The target is a DUF2958 domain-containing protein from Anaerolineae.

Target sequence: MDMLAQVKFFTPDSNWTWYATKFDGQDIFFGLVAGLEVELGYFSLSELQEVRGPWGLPIERDLHFEPQTLRVLIKKHKHERLRQISCSKLKMK

Starting nanobody binder, numbered sequentially along the chain: DVQLQASGGGSVQAGGSLRLSCVASQNISLSSITGWYRQVPGSQRERVALIIGSLTQYAGSVEGRFTISRDNAKNSIYLQMNNLKPEDSAVYYCRATQRGTYWGQGTQVTVSS

Predicted structure:
């Protein structure tokens, strides 16, 4: 079953992104978390509201996010992660 | 589901240090936000520190004095508290999210002048 992410949250001063497909009506989302890893999981709205990035900026909701399947989003973020790993291994010599 | 056991509290004099520990009954995902909160009677529970992956965030009143860390092999979350002040006296609770929000039972920290 292709779950559709309806909401995206992101760190404006870091590289963490959350995509939500389900919400329990109170505090808990289920969706995709793209940070150190790219994985499905549960995350708390109240904690997202409290977290601040390294420059003190709050997490924001992407008001321009168009709903997208988790499969597409996983592929996007895993490709970007692999590209970043490849760049970090390049050495000038 | 997930049980959290907090420990390490106690009484210290101002300027002292304590290390809090929180052991989870099962693995907590690397993508899960975990943290420490504290509560003084008559007040709301307040965030002290959060950790998600390698990113840490601290309440301004403890920044530079407290350090949160996580040991995934031991299913444990720690709070190293240095240069303690009387206003740090509270019950400290650890928190994790895994299919729901889970709280430890709390551990009392008392800092004397």
């Amino acid at each position: 079953m292709d779950m559709l992410a309806q909401v995206k949250f992101f760190t404006p001063d870091s590289n963490w992104t959350w995509y939500a497909t389900k919400f329990d009506g109170q505090d808990i989302f289920f969706g995709l978390v793209a940070g150190l890893e790219v994985e499905l999981g549960y995350f708390s709205l109240s904690e997202l509201q409290e977290v601040r990035g390294p420059w003190g900026l709050p997490i924001e909701r992407d008001l321009h996010f168009e709903p997208q399947t988790l499969r597409v989003l996983i592929k996007k973020h895993k490709h970007e992660r692999l590209r970043q790993i490849s760049c970090s291994k390049l050495k000038m010599k | 589901d997930v049980q959290l056991q907090a420990s390490g509290g106690g009484s210290v004099q101002a300027g002292g240090s304590l290390r809090l520990s929180c052991v989870a009954s099962q693995n907590i995902s690397l993508s899960s936000i975990t943290g420490w909160y504290r509560q003084v009677p008559g007040s709301q529970r307040e965030r002290v520190a959060l950790i998600i992956g390698s990113l840490t965030q601290y309440a301004g009143s403890v920044e530079g004095r407290f350090t949160i860390s996580r040991d995934n092999a031991k299913n444990s979350i720690y709070l190293q508290m240095n240069n303690l002040k009387p206003e740090d006296s509270a019950v400290y609770y650890c928190r994790a999210t895994q299919r729901g929000t889970y709280w430890g039972q709390g551990t009392q920290v008392t800092v004397s002048s």

All structures and binding effects described here, however plausible, are computed predictions rather than measurements.

The first step is T101V, in the binder's CDR3, where Thr101 grazes target Asp27 and Ile28. Once this variant is adopted, the binder is predicted to bind the target about as before. Val101 packs against Ile28, but this small hydrophobic contact seems to add little, and the starting design remains the running best.

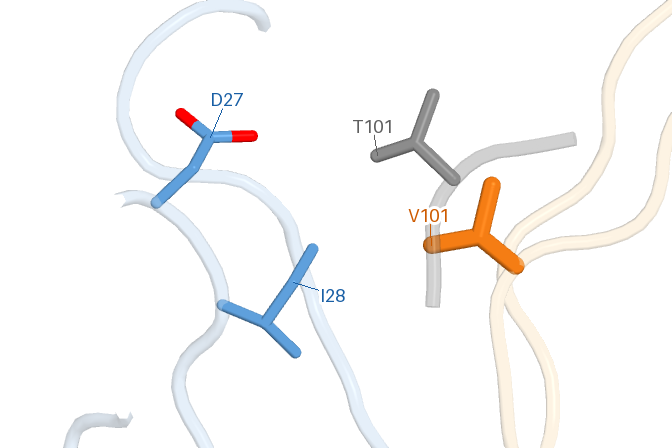
T101V near target Asp27 and Ile28, with the old side chain gray, the new one orange and target residues blue. These views use one predicted model apiece and draw its polar contacts as dashes; the text counts only contacts that most of the models share.

In I33K+R99Y, CDR1 Ile33 originally rests against target Glu47, and CDR3 Arg99 against target Tyr42. For the binder in complex with the target, the variant is predicted to be strongly affinity-reducing. No reliable pose emerges, so contacts cannot explain the loss or assign it to either substitution.

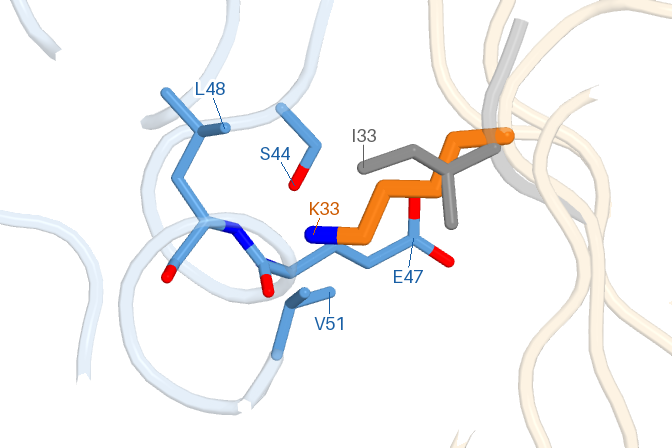
I33K, laid onto the earlier pose, with target Ser44, Glu47, Leu48 and Val51.

S29R+L55M replaces CDR1 Ser29, which hydrogen-bonds to target Glu39, and CDR2 Leu55, which brushes target Trp16 and Pro54. Here the computed call is that binding is up. Arg29 forms a salt bridge with Glu39, Met55 packs against target Ser14 and Trp16, and binder Ser32 and Ile33 gain contact with target Trp18. Either charge pairing or the fit of flexible methionine against tryptophan could account for the gain. Both substitutions enter the running best.

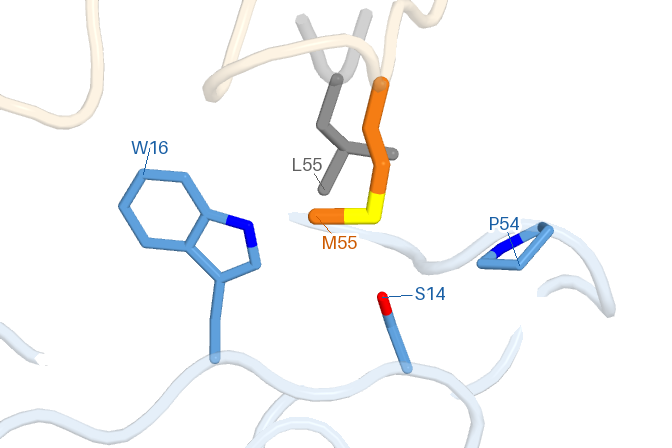
L55M with target Ser14, Trp16 and Pro54.

R29S+Q98R removes the binder's salt bridge to target Glu39 and replaces CDR3 Gln98, which lightly touches target Ile28 and Tyr42. After this step, the binder is expected to hold the target more loosely than the running best does. Ser29 recovers its hydrogen bond, Arg98 only skims Tyr42, and the new Trp18 contacts disappear. Those lost contacts may contribute, but neither substitution is isolated.

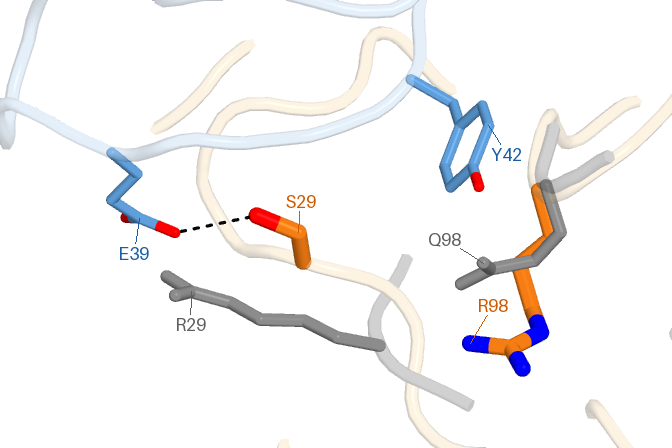
R29S+Q98R with target Glu39 and Tyr42.

S31N alters CDR1 Ser31, which in the running best makes only faint contact with target Tyr42 and Glu47. With this variant, the binder is predicted to bind more tightly. The pose shifts, and Asn31 packs against target Trp16, Val33 and Glu39. It hydrogen-bonds to Glu39 and to the backbone of target Val33, Leu36 and Glu37, while binder Leu30 settles against Leu36 and Glu37. A compact amide, able to donate and accept hydrogen bonds, appears well matched to this loop's backbone. S31N is carried forward.

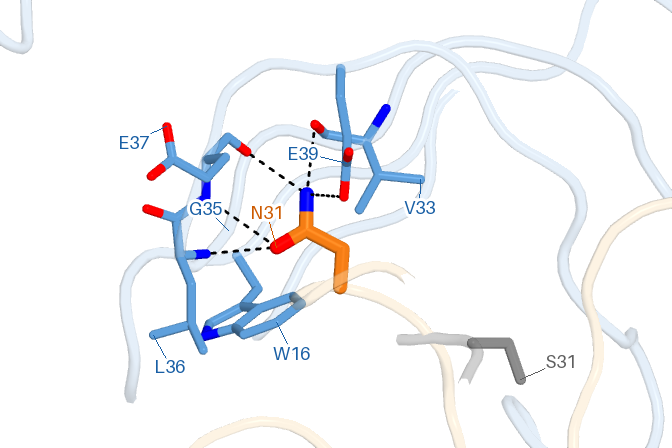
S31N with target Trp16, Val33, Leu36, Glu37 and Glu39, the old binder laid onto the new pose.

N31V+Q98I replaces that hydrogen-bonded asparagine along with binder Gln98, now only grazing target Tyr42. The variant is modelled as a large affinity-reducing change. Val31 keeps the packing against target Trp16, Val33 and Glu39 but makes none of the hydrogen bonds, and Ile98 remains peripheral. The likeliest inference is that filling the site cannot replace its polar bonding.

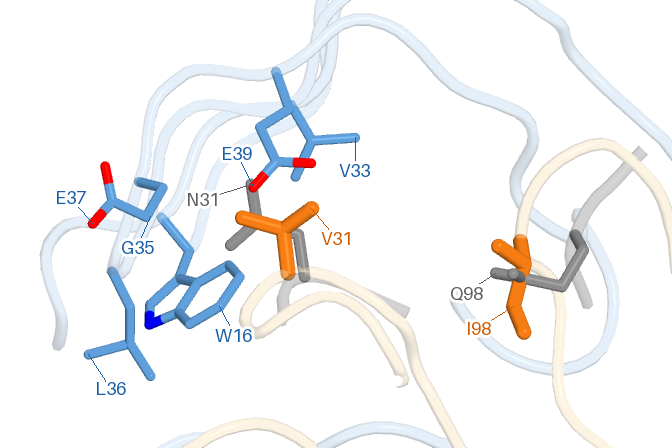
N31V+Q98I, showing target Trp16, Val33, Leu36, Glu37 and Glu39.

I52L changes CDR2 Ile52, which lies against target Trp16, Trp18 and Val51. The prediction is that binding is flat. Leu52 touches the same residues, suggesting that this hydrophobic patch accepts either isomer. The running best keeps isoleucine.

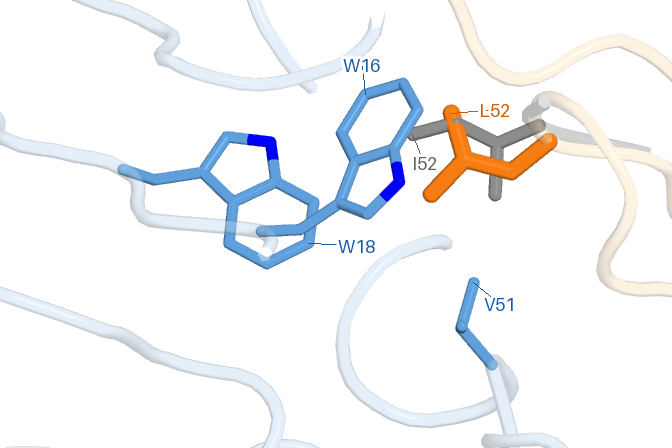
I52L with target Trp16, Trp18 and Val51.

In R29Y+G53P, binder Arg29 starts out packed against target Glu39, while CDR2 Gly53 just reaches target Trp16 and Leu36. Afterward, the binder is expected to hold on far more loosely than the running best does. Tyr29 lies against target Gly41 and Tyr42 instead, and Pro53 packs against Trp16 and Leu36. Binder Tyr37 and Leu50 lose contact with target Glu47. The ring at 29 or proline's backbone constraint may unsettle the fit.

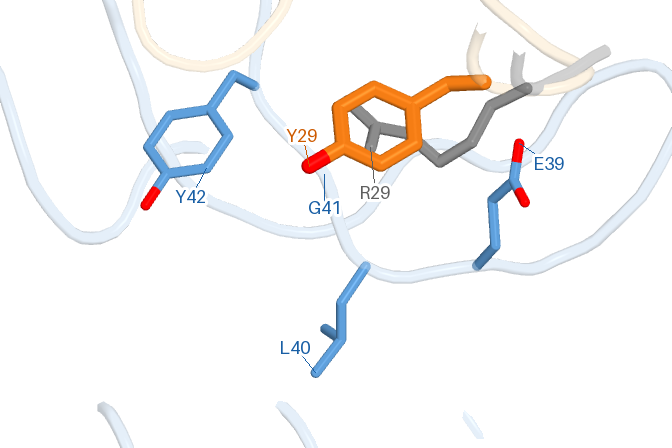
R29Y with target Glu39, Leu40, Gly41 and Tyr42.

N31V+R95W replaces binder Asn31, bonded to the target loop, and CDR3 Arg95, which forms salt bridges with target Asp27 and Glu47. The binder is then predicted to bind much more loosely. No dependable pose is obtained, so any reason is tentative, but valine lacks the amide and tryptophan lacks the charge used at these sites.

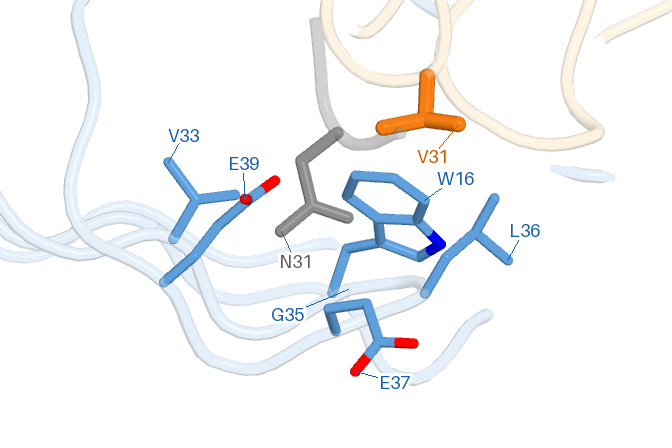
N31V, laid onto the earlier pose, with target Trp16, Val33, Leu36, Glu37 and Glu39.

R29H+N31Y changes both binder Arg29, resting on target Glu39, and Asn31, bonded to Glu39 and the nearby backbone. In the modelled complex, this change sharply reduces affinity. His29 scarcely reaches Glu39, and Tyr31 packs against target Val33, Glu39, Gly41 and Tyr42 without hydrogen bonds. The ring is probably too large to sit as asparagine does.

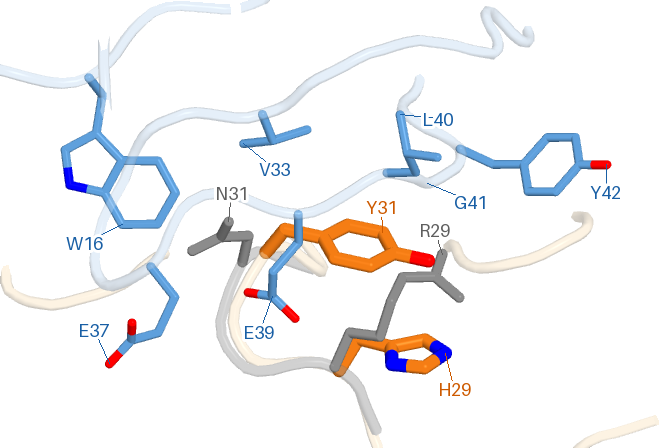
R29H+N31Y with target Trp16, Val33, Glu37, Glu39 and Tyr42.

R29N+N31K replaces the same binder pair, both in contact with target Glu39. The computed call is that binding is far down. Asn29 brushes target Glu39 and Leu40, Lys31 forms a salt bridge with target Glu37, and binder Leu30 loses its packing on the loop. Charge pairing seems a poor exchange for the backbone hydrogen bonds.

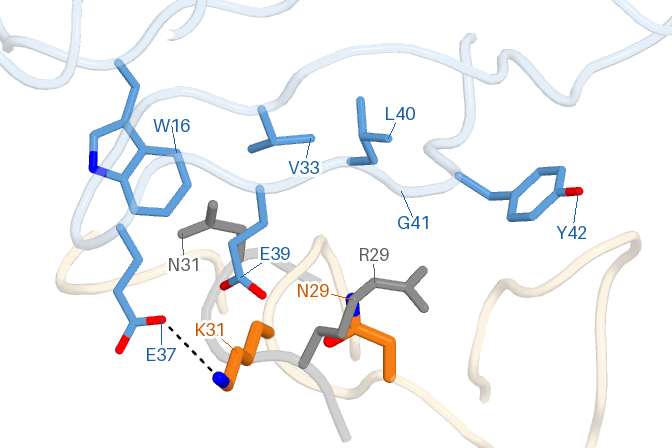
R29N+N31K with target Trp16, Val33, Glu37, Glu39 and Leu40.

L50K+R95K replaces CDR2 Leu50, packed against target Glu47, and binder Arg95, paired with target Asp27 and Glu47. The binder is now expected to grip more loosely than the running best does. Lys50 gains a salt bridge with target Glu50 and a hydrogen bond to the Glu47 backbone, but Lys95 pairs only with Glu47. Binder Ile33, Tyr37 and Arg47 also lose contacts. Lysine may be unable to span both acids as arginine's broad guanidinium group does.

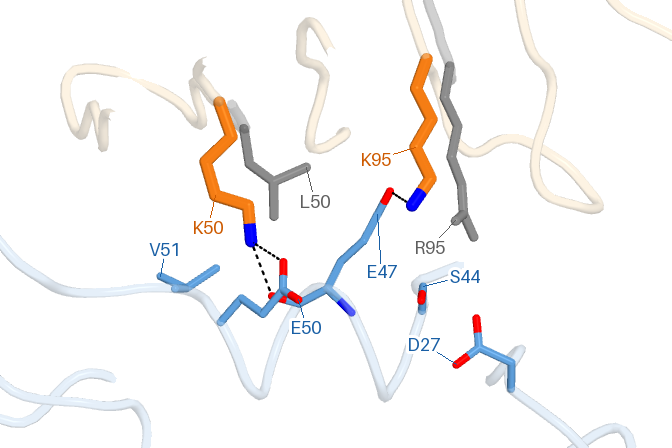
L50K+R95K with target Asp27, Ser44, Glu47, Glu50 and Val51.

G53Y+R95K again replaces the binder's acid-bridging Arg95, now together with Gly53, which skims target Trp16 and Leu36. With these substitutions, the binder is predicted to bind more loosely. Tyr53 packs against both residues, but binder Ile52 and Met55 lose contact with target Trp18 and Thr11, respectively. Lys95 again misses Asp27, a plausible shared cause, though crowding at 53 may contribute.

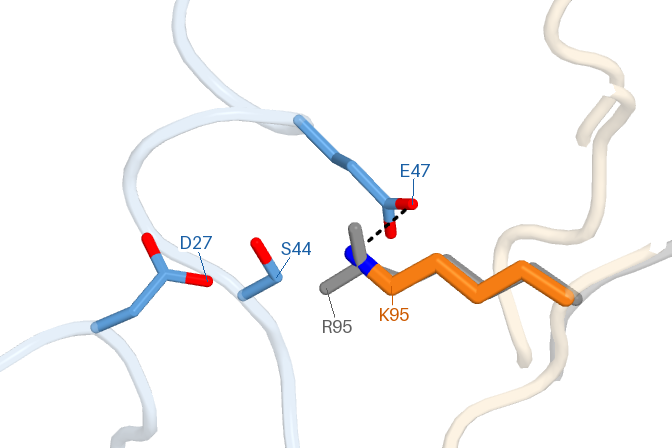
R95K with target Asp27, Ser44 and Glu47.

R29S+Q57S changes binder Arg29, resting on target Glu39, and CDR2 Gln57, resting on target Glu50. The variant is computed to be affinity-enhancing. Ser29 hydrogen-bonds to Glu39 and Ser57 to the Glu50 backbone, although binder Asn31 loses its backbone bond to Glu39. Short hydroxyl side chains may suit these sites in the shifted pose. R29S also appeared in a weaker variant, so its effect may depend on the pose or the accompanying substitution. Both substitutions are carried forward.

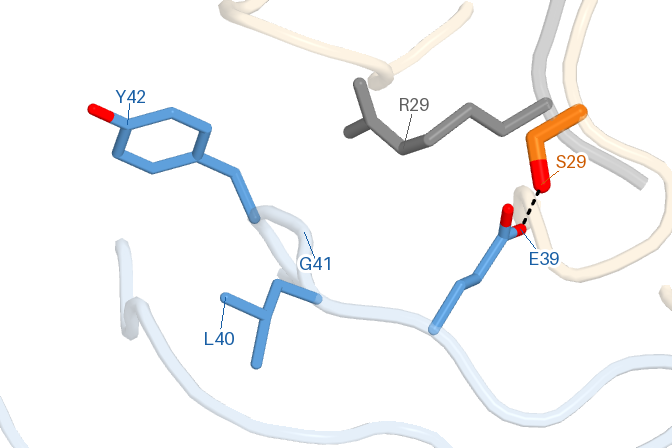
R29S with target Glu39, Leu40, Gly41 and Tyr42.

N31Y+G53W replaces binder Asn31, bonded to the backbone of target Val33, Leu36 and Glu37, and Gly53, lightly touching target Trp16 and Leu36. The prediction puts binding sharply down. Tyr31 retains the packing but only the Glu37 hydrogen bond, and Trp53 lies against Trp16 and Leu36. Binder Leu30, Ile52 and Met55 each lose contact with part of the target, suggesting that the rings displace their neighbors.

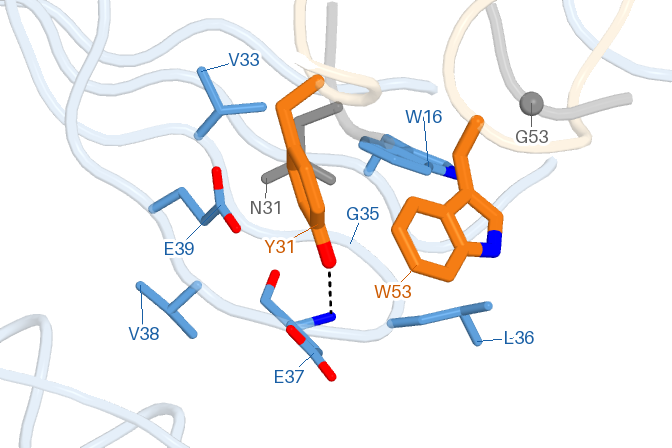
N31Y+G53W with target Trp16, Val33, Leu36, Glu37 and Glu39.

R95Q+R99Y replaces binder Arg95, paired with target Asp27 and Glu47, and Arg99, now just brushing target Tyr42. After this step, the modelled binder holds on more loosely than the running best does. Tyr99 packs against Tyr42, but neutral Gln95 hardly reaches Glu47. The lost salt bridges probably outweigh the aromatic contact.

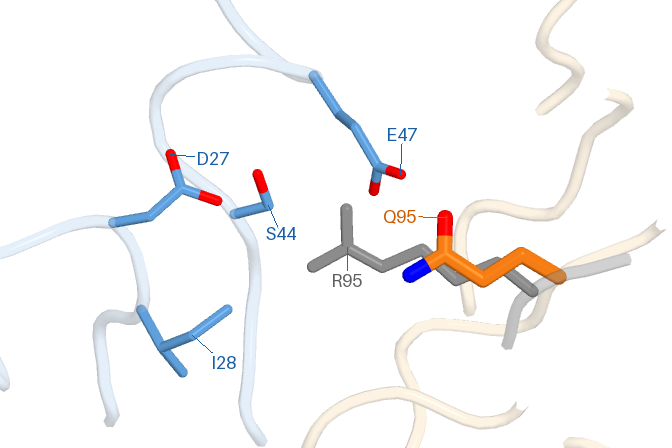
R95Q with target Asp27, Ile28, Ser44 and Glu47.

The best design overall carries S31N+L55M+Q57S, with position 29 back to serine. It is predicted to bind far better than the starting design, and its interface is modelled with confidence.

Final sequence: DVQLQASGGGSVQAGGSLRLSCVASQNISLNSITGWYRQVPGSQRERVALIIGSMTSYAGSVEGRFTISRDNAKNSIYLQMNNLKPEDSAVYYCRATQRGTYWGQGTQVTVSS

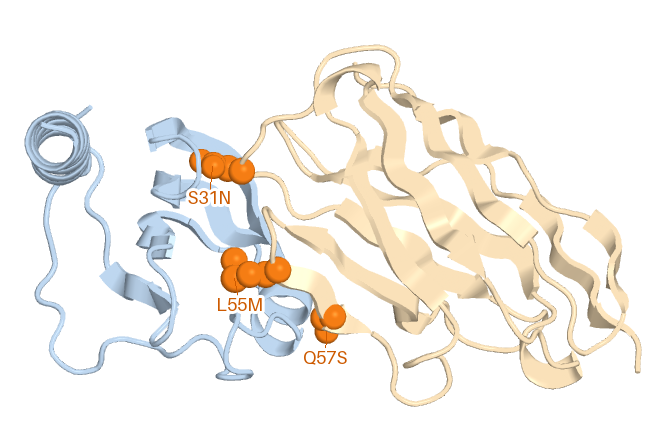
The final complex, with the target pale blue, the binder pale orange and side chains that differ from the start as orange spheres.

Against this target, the predictions favor a compact amide at binder position 31, bonding to the backbone of target Val33, Leu36 and Glu37, and arginine at 95, spanning target Asp27 and Glu47. S31N is the only gain isolated to one substitution. Every variant replacing Asn31 or Arg95 fares worse, though each also carries another substitution.

Around these anchors, the models favor hydrophobic binder side chains: leucine at 30 against target Leu36, isoleucine at 33 against target Glu47 and Leu48, and isoleucine or leucine at 52 with methionine at 55 against target Trp16 and Val51. Binder serines at 29 and 57 supply hydrogen bonds to target Glu39 and the Glu50 backbone. The predictions disfavor valine, tyrosine or lysine at 31 and, less certainly because the substitutions are paired, rings in place of binder Gly53. Added packing or new salt bridges do not appear to compensate for weakening either anchor.